# Mutating an antibody Fv against an integron gene cassette protein

The target, a bacterial integron gene cassette protein: MSEYKFTQYFENDVLLKRPYLKKEWCIRVIQNPLKCEPQENNRFRFWGIIPEFDNKILRVITLENKTTIHNAFPDRRFKL

The starting Fv, with heavy-chain and light-chain variable domains: VH: EVQLVESGGGLVQPGGSLRLSCAASEFTLKKYFMSWVRQAPGKGLEWVSVIVSDDIILYADSVKGRFTISRDSSKNTLYLQMNSLRAEDTAVYYCARGDVYYGFDYWGQGTLVTVSS VL: DIQMTQPPSPLFASVGDRVTITCRASQSIFFGLAWYQQKPGKAPKLLIYKASTLQSGVPSRFSGSGSETEFTLTISSLQPDDFATYYCQQVRVRGSTFGQGTKVEIK

Predicted starting complex, target first:
């Protein structure tokens, strides 16, 4: 199994601001994304659907390795 | 009990059009991913399309540009508009209720589409 | 595109046999695999999801195992009701694919 990590920013800021987030949701999105693309600062962004969160689209941002999660939030404006 | 009932299949010439319907009962259709899956006679299953939301719709490459999936929440009904039909589109078409992580838990009994000259 | 490969049909078996059907993905799908049973003239029926989780109402003689690229459906003791075609499916939102099916026939 791939090992997933979370940055200090995710643990201390993202989860505090968005306490409804689950770490397991972020992993599922990375493993089964609607879309993945590179972004600034050698990061990657992934979008996925969270069925148990009213089918909302979650954006998940990783470091360059695609397995260290840095940020996540609902993305109401996502379109394919 | 959950039920899905397809209708609208039939015989059509190449280049023609057909609209399939799938009436859902005992659940709210828009709360689930809804898919069309087809099976050519004597062949295996082929996924055709999924509607996740009004803004997130996906198609198999073989039907992209020719087929349109849609739904009417007031009628709790899923549709597949099929245009520019080809002989290779001949199949039984199933609608299926599903989730991206759990597969398709309920299926209709299918409706036959035959595309032939 | 992720290709799903199943062994050739038919697979001949007798009532009481332990039957295994394999499914191989062309790239990792982690645990995103479902198994279906289909009988002639009927719609498919979901047996297993997330590679190993038994769908409600499915007899416990059915089980699934595997992850990543190699998966197995096992019928521990084949019953008369189990002669059917079995499909694996990679379950991804971007596009799903099915294996070609494995028909289990009476010896």
């Amino acid at each position: 199994m791939s090992e997933y990590k979370f940055t200090q920013y995710f643990e201390n800021d993202v989860l505090l601001k968005r306490p409804y987030l689950k770490k397991e949701w972020c992993i599922r999105v990375i493993q089964n994304p609607l879309k993945c693309e590179p972004q600034e600062n050698n990061r990657f962004r992934f979008w996925g659907i969270i069925p148990e969160f009213d089918n909302k689209i979650l954006r998940v941002i990783t470091l360059e390795n695609k397995t260290t999660i840095h940020n996540a939030f609902p993305d109401r404006r996502f379109k394919l | 009990e959950v039920q899905l009932v397809e209708s609208g299949g039939g015989l059509v010439q190449p280049g023609g059009s057909l609209r399939l319907s799938c009436a859902a009962s005992e659940f709210t259709l828009k709360k689930y991913f809804m898919s069309w899956v087809r099976q050519a006679p004597g062949k295996g299953l082929e996924w055709v399309s999924v509607i996740v939301s009004d803004d997130i719709i996906l198609y198999a490459d073989s039907v992209k540009g020719r087929f349109t999936i849609s739904r009417d929440s007031s009628k709790n009904t899923l549709y597949l508009q099929m245009n520019s039909l080809r002989a290779e589109d001949t199949a039984v078409y199933y609608c299926a209720r599903g989730d991206v992580y759990y597969g398709f838990d309920y299926w209709g009994q299918g409706t036959l589409v035959t595309v032939s000259s | 595109d992720i290709q799903m490969t199943q062994p050739p049909s038919p697979l001949f078996a007798s009532v009481g046999d332990r039957v295994t059907i394999t499914c191989r993905a062309s790239q990792s799908i982690f645990f995103g695999l479902a198994w279906y049973q289909q009988k002639p003239g009927k719609a498919p029926k979901l047996l297993i999801y997330k590679a190993s989780t038994l769908q409600s109402g499915v007899p416990s003689r059915f089980s699934g195992s595997g992850s990543e690229t190699e998966f197995t459906l096992t019928i521990s003791s084949l019953q008369p009701d189990d002669f059917a075609t079995y499909y694996c499916q990679q379950v991804r939102v971007r596009g799903s694919t099915f294996g070609q099916g494995t028909k289990v026939e009476i010896k």

Residues are numbered sequentially along each chain, not by an antibody numbering scheme. Every structure and binding effect described here was computed, and none was measured.

The site took in helical target residues R28 and Q31, the N32–P33 loop, strand residues L34, I49, N55 and I57, and loop residues P51, K79 and L80. In the starting model, the heavy chain lay mostly over the target's I49 and P51, reaching across to L80, while the light chain ran along target Q31 to L34. Each mutant was built from and compared with the reference, meaning the best design up to that point.

## 1. Heavy-chain D99E

Heavy-chain D99, in CDR-H3, rested against target P51, and the mutation lengthened it by one methylene. The mutant ranked far worse and was dropped. It could not be placed reliably on the target, so its contacts are unknown. With the charge unchanged, side-chain fit or loop shape was the likelier problem.

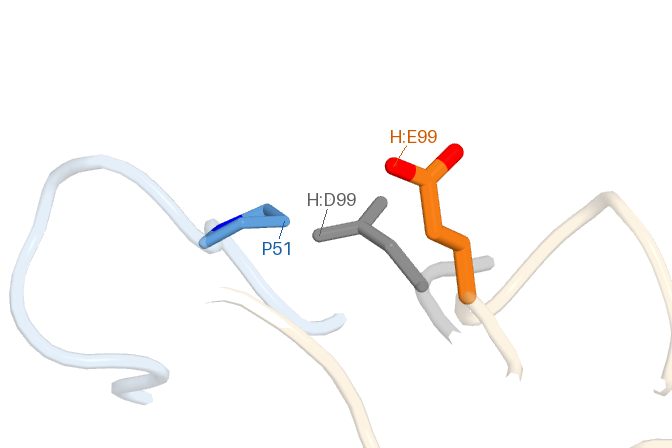
Heavy-chain D99E beside target P51, with the old side chain in gray, the new one in orange and target residues in blue. Throughout, dashed lines are the polar contacts of just the one model drawn; the text follows the consensus of the predictions, so the two can differ.

## 2. Heavy-chain D55E

The same substitution was made in CDR-H2, where heavy-chain D55 only grazed target K79. Predicted binding was essentially unchanged, and the reference stayed. The longer glutamate formed a salt bridge with K79, while light-chain F31 lost its contact with target M1. Ion pairs at the edge of an interface often gain little, since water already solvates both charges well.

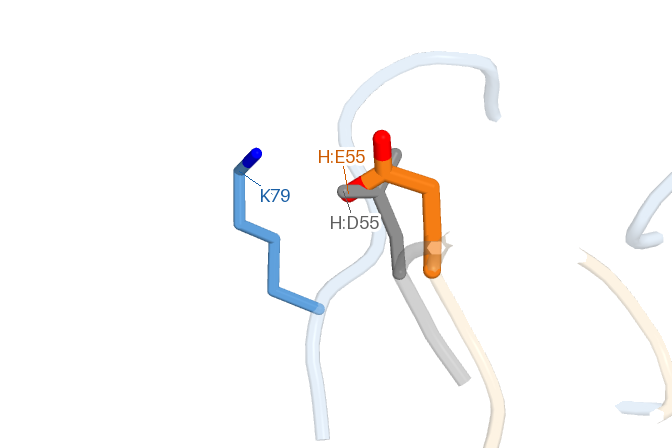
Heavy-chain D55E and target K79.

## 3. Heavy-chain D99Y

Here the aspartate next to target P51 became a tyrosine. This was predicted to impair binding and was not kept. No dependable model of the complex emerged. Aromatic rings often stack well on proline, but this position apparently offered no such benefit. Size alone cannot explain the pattern, since the smaller glutamate had fared worse still.

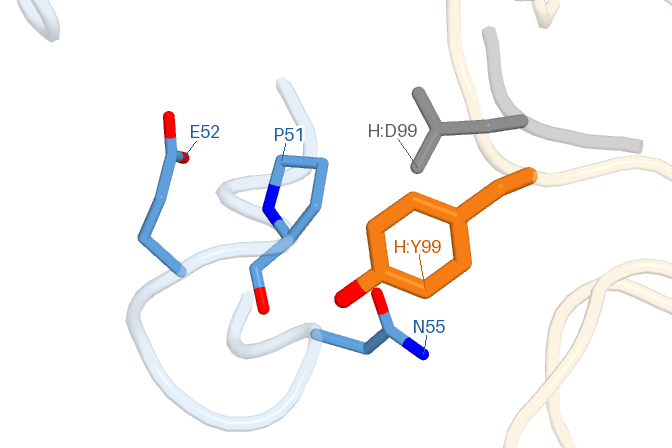
Heavy-chain D99Y with target P51, E52 and N55.

## 4. Heavy-chain K31T and F33T, light-chain F30L

In CDR-H1, heavy-chain K31 brushed target N55 and heavy-chain F33 lay against target I49. In CDR-L1, light-chain F30 leaned on target Q31. The combination came out far behind in the prediction and was discarded. Its binding position was uncertain. Removing two aromatic rings plausibly cost much of the packing, though the blame cannot be assigned to any one mutation.

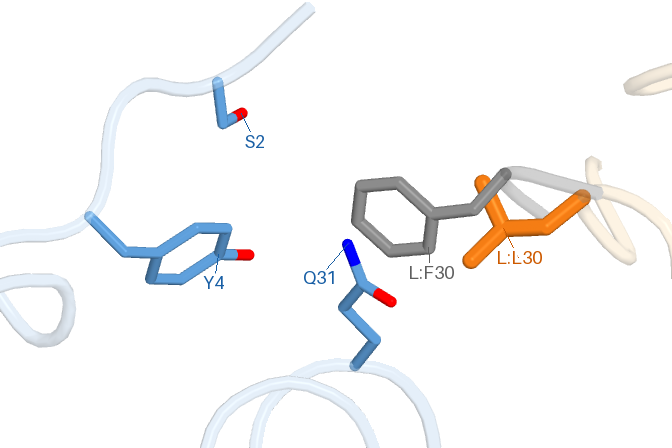
Light-chain F30L with target S2, Y4 and Q31.

## 5. Light-chain G32N

Light-chain G32, in CDR-L1, had no side chain and no lasting contact with the target. With asparagine there, the Fv was predicted to bind more tightly, and it became the reference. The new residue hydrogen-bonded to the backbone of target Q31. A short amide suits an exposed peptide group, and this one probably helped by adding a bond without giving up an existing contact.

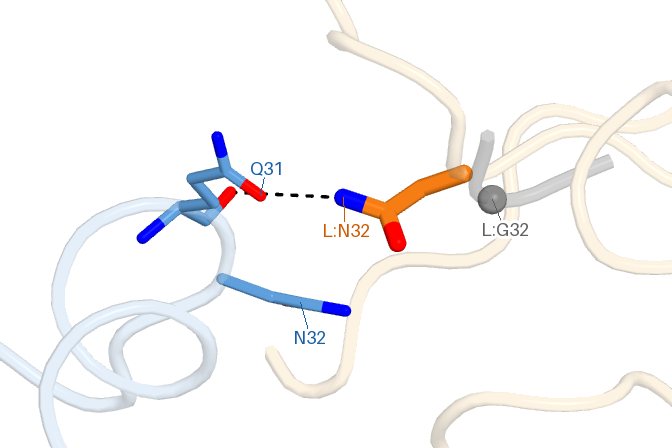
Light-chain G32N beside target Q31 and N32.

## 6. Heavy-chain F33V and D99L

In the new reference, heavy-chain F33 covered target I49, P51 and N55, and heavy-chain D99 still touched P51. Making both aliphatic was predicted to be very harmful, so neither mutation was carried forward. The model gave no trustworthy arrangement of the partners. Valine probably could not span the ring's patch, but other changes at heavy-chain 99 had been damaging alone, so either mutation could have been responsible.

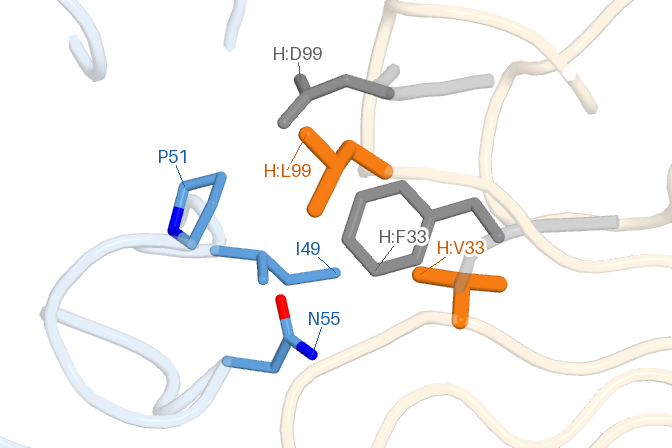
Heavy-chain F33V and D99L with target I49, P51 and N55.

## 7. Heavy-chain Y101E

Heavy-chain Y101, in CDR-H3, nestled among target R28, N32, I49 and P51 and hydrogen-bonded to the I49 backbone. The glutamate mutant ranked much worse and was rejected. It could not be docked with any certainty. Tyrosine supplies both a broad ring and a hydrogen-bond donor, and a charged glutamate presumably replaced neither.

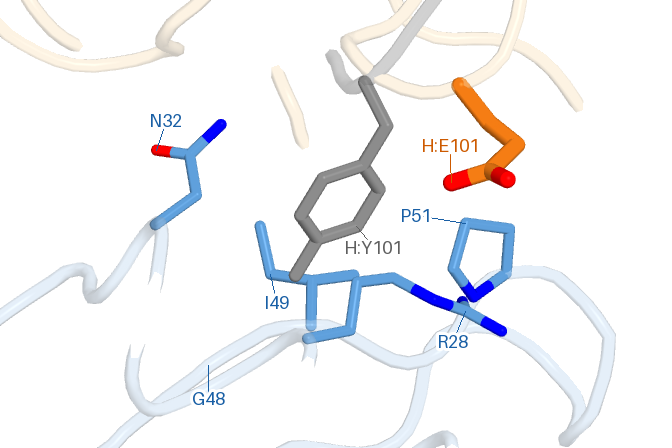
Heavy-chain Y101E laid onto the earlier design's pose, with target R28, N32, G48, I49 and P51.

## 8. Light-chain K50R

Light-chain K50, in CDR-L2, made no consistent contact with the target. The change to arginine was predicted to be harmless but brought no gain, and the lysine stayed. Arginine did not engage the target either, as might be expected for a charge-preserving swap outside the contact surface.

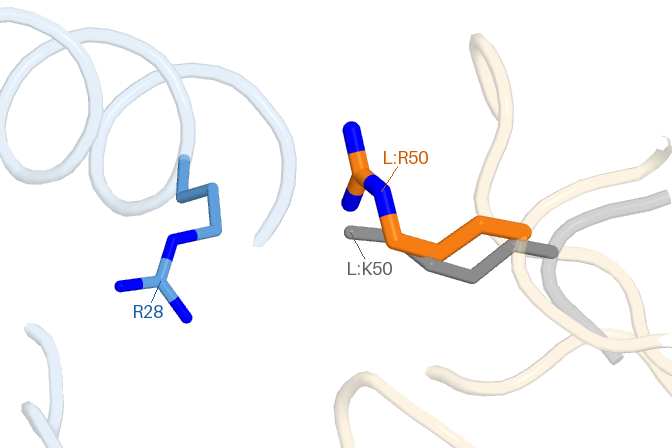
Light-chain K50R and target R28.

## 9. Heavy-chain D55Q

In the current reference model, heavy-chain D55 formed a salt bridge with target K79. Replacing it with neutral glutamine left the ranking about level, and the mutation was not kept. The glutamine made no persistent contact. Aspartate, glutamate and glutamine thus performed alike, suggesting that pairing with K79 contributed little.

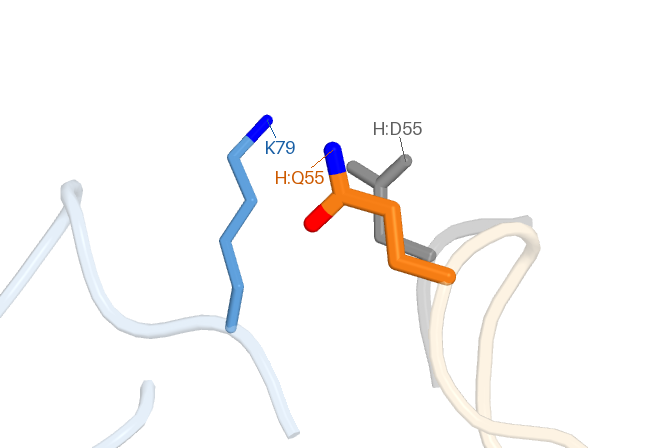
Heavy-chain D55Q and target K79.

## 10. Heavy-chain Y32A

Heavy-chain Y32 sat next to F33 in CDR-H1 but had no regular target contact of its own. The alanine mutant came out ahead in the prediction and took over as the reference. Alanine also stayed clear of the target, and the contacts of heavy-chain D55 with target K79 and heavy-chain D99 with target P51 disappeared. The contacts do not explain the gain, although removing the ring may have let nearby loops settle differently.

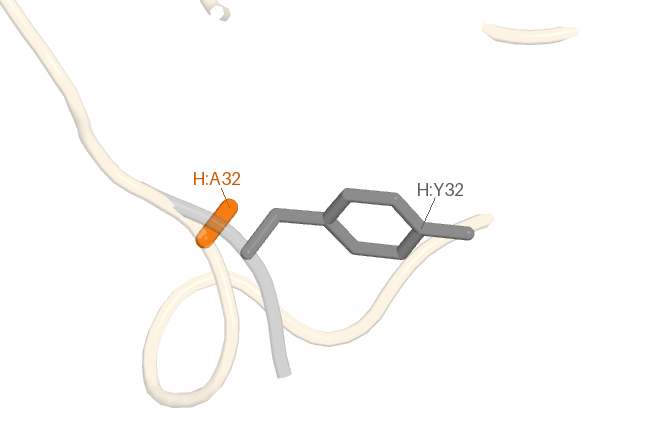
Heavy-chain Y32A, with no target residue close enough to be drawn.

## 11. Light-chain F31S and R92G

By now light-chain F31 was no longer engaging the target, and light-chain R92, in CDR-L3, only skimmed target N32. Shrinking both was predicted to improve binding, and the pair was carried forward. Serine made no stable contact, and glycine skimmed N32 as arginine had. Neither large side chain seemed necessary, but the contacts revealed no reason for the improvement, nor which mutation produced it.

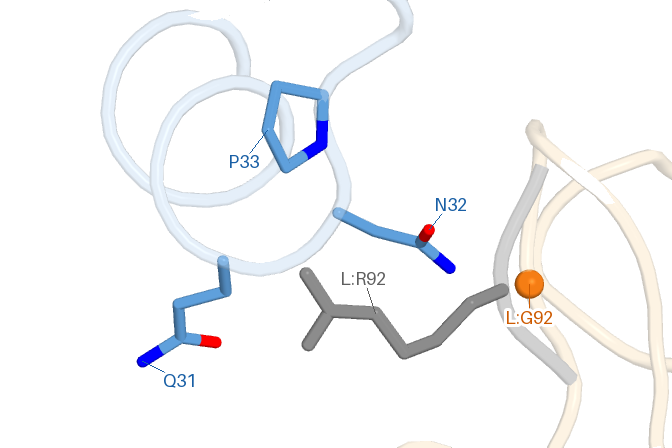
Light-chain R92G with target Q31, N32 and P33.

## 12. Heavy-chain L29I, A32S and F33M

Of these CDR-H1 residues, only heavy-chain F33 held the target, through I49, P51 and N55. The mutant was predicted to bind more weakly and was set aside. The new isoleucine and serine remained out of contact, and methionine made only glancing contact with the old patch. A flexible chain probably covered it less well than a flat ring, though the other mutations could have altered the loop.

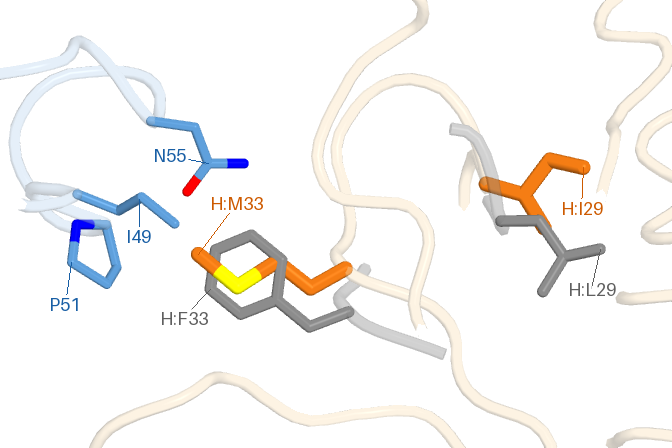
Heavy-chain F33M and L29I with target I49, P51 and N55.

## 13. Heavy-chain L58F, light-chain G92R and V93I

Heavy-chain L58, in CDR-H2, touched target L80. Light-chain G92, here returned to its original arginine, grazed target N32. Light-chain V93 lay against target N32 and L34 and made a backbone hydrogen bond to N32. Together the mutations ranked better, giving a new reference.

Heavy-chain F58 reached target L34 as well as L80. Light-chain I93 kept the backbone bond and the L34 contact, while light-chain R92 remained marginal. Elsewhere, heavy-chain K31 gained a backbone hydrogen bond to target N55, heavy-chain I56 lost target I57, and light-chain N32 stopped packing against target N32. Fuller hydrophobic coverage of L34 is a plausible explanation, but no mutation was tested alone.

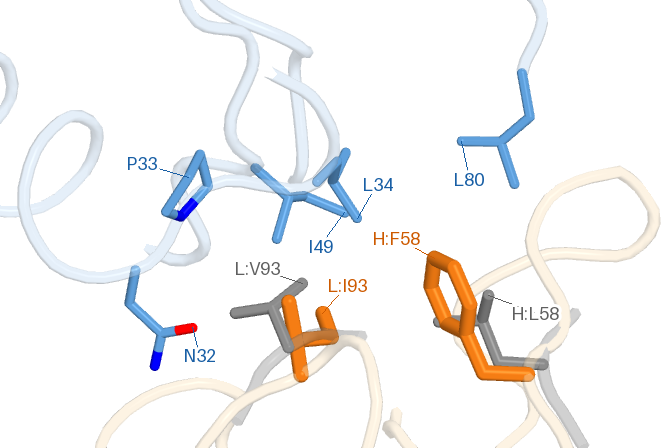
Light-chain V93I and heavy-chain L58F with target N32, P33, L34, I49 and L80.

## 14. Heavy-chain Y101E

This mutation was repeated on the updated reference, where heavy-chain Y101 still met target R28, N32, I49 and P51 and bonded to the I49 backbone. It came out behind in the prediction, and tyrosine was retained. This time the complex could be modelled. Glutamate lay against R28 and formed a salt bridge with it, but lost the other contacts, and heavy-chain F33 slipped off target P51 and N55. The ion pair apparently could not repay that lost packing and hydrogen bonding.

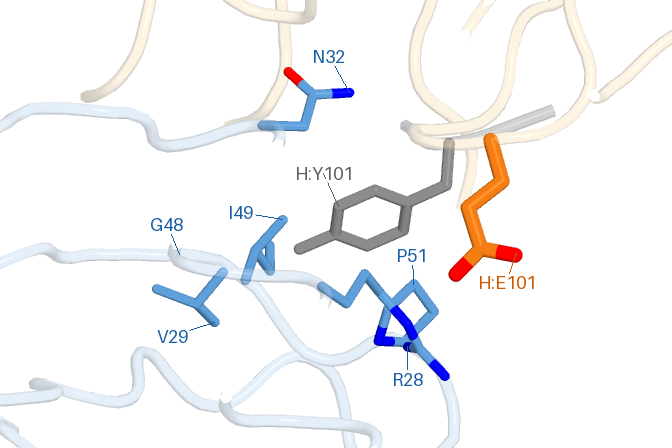
Heavy-chain Y101E with target R28, V29, N32, G48, I49 and P51.

## 15. Light-chain F30V

Light-chain F30 still rested on target Q31. Valine in its place was predicted to impair binding severely and was not adopted. It too touched Q31, so the contacts alone do not account for so large a loss. The ring probably buried more surface than a short, branched side chain could, which would also fit the poor result of the mutant containing light-chain F30L.

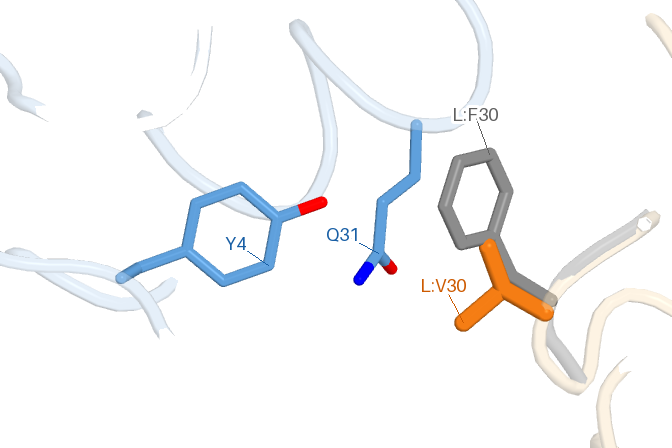
Light-chain F30V with target Y4 and Q31.

## What this target wants

The best design was mutant 13, which ranked far better than the start and had a confidently modelled interface. It carried heavy-chain Y32A and L58F and light-chain F31S, G32N and V93I.

Its sequence: VH: EVQLVESGGGLVQPGGSLRLSCAASEFTLKKAFMSWVRQAPGKGLEWVSVIVSDDIIFYADSVKGRFTISRDSSKNTLYLQMNSLRAEDTAVYYCARGDVYYGFDYWGQGTLVTVSS VL: DIQMTQPPSPLFASVGDRVTITCRASQSIFSNLAWYQQKPGKAPKLLIYKASTLQSGVPSRFSGSGSETEFTLTISSLQPDDFATYYCQQVRIRGSTFGQGTKVEIK

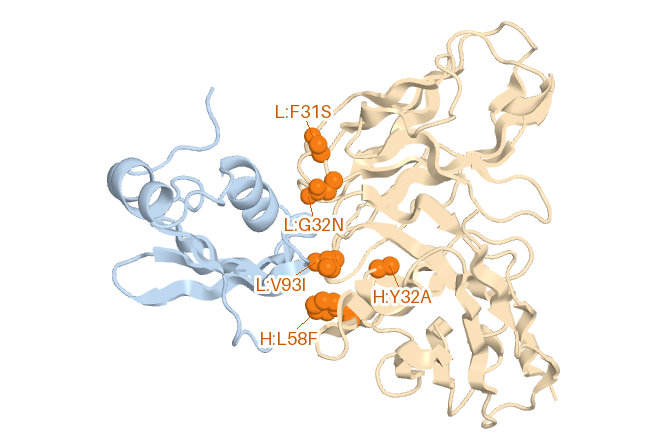
The final complex, with the target in pale blue, the binder in pale orange and side chains that differ from the start as orange spheres.

The predictions favored aromatic rings at three positions: heavy-chain Y101 between target R28 and the I49–P51 stretch, light-chain F30 against target Q31, and heavy-chain F33 over target I49 and P51. The case for F33 rested only on combined mutations. The best model also surrounded target L34 with hydrophobic side chains, namely heavy-chain I56 and F58 and light-chain I93.

The favored polar contacts ran mainly along the target's Q31–L34 stretch. Light-chain N32 bonded to the Q31 backbone, the backbones of light-chain V91 and I93 to target N32, and light-chain R94 to the L34 backbone. Small residues were well tolerated at heavy-chain 32 and light-chain 31, and the swaps tried at heavy-chain 55 and light-chain 50 mattered little.

The predictions argued against shrinking the contacting rings, replacing heavy-chain D99, or relying on salt bridges. Pairing with target K79 brought no net gain, and pairing with target R28 did not make up for a lost tyrosine.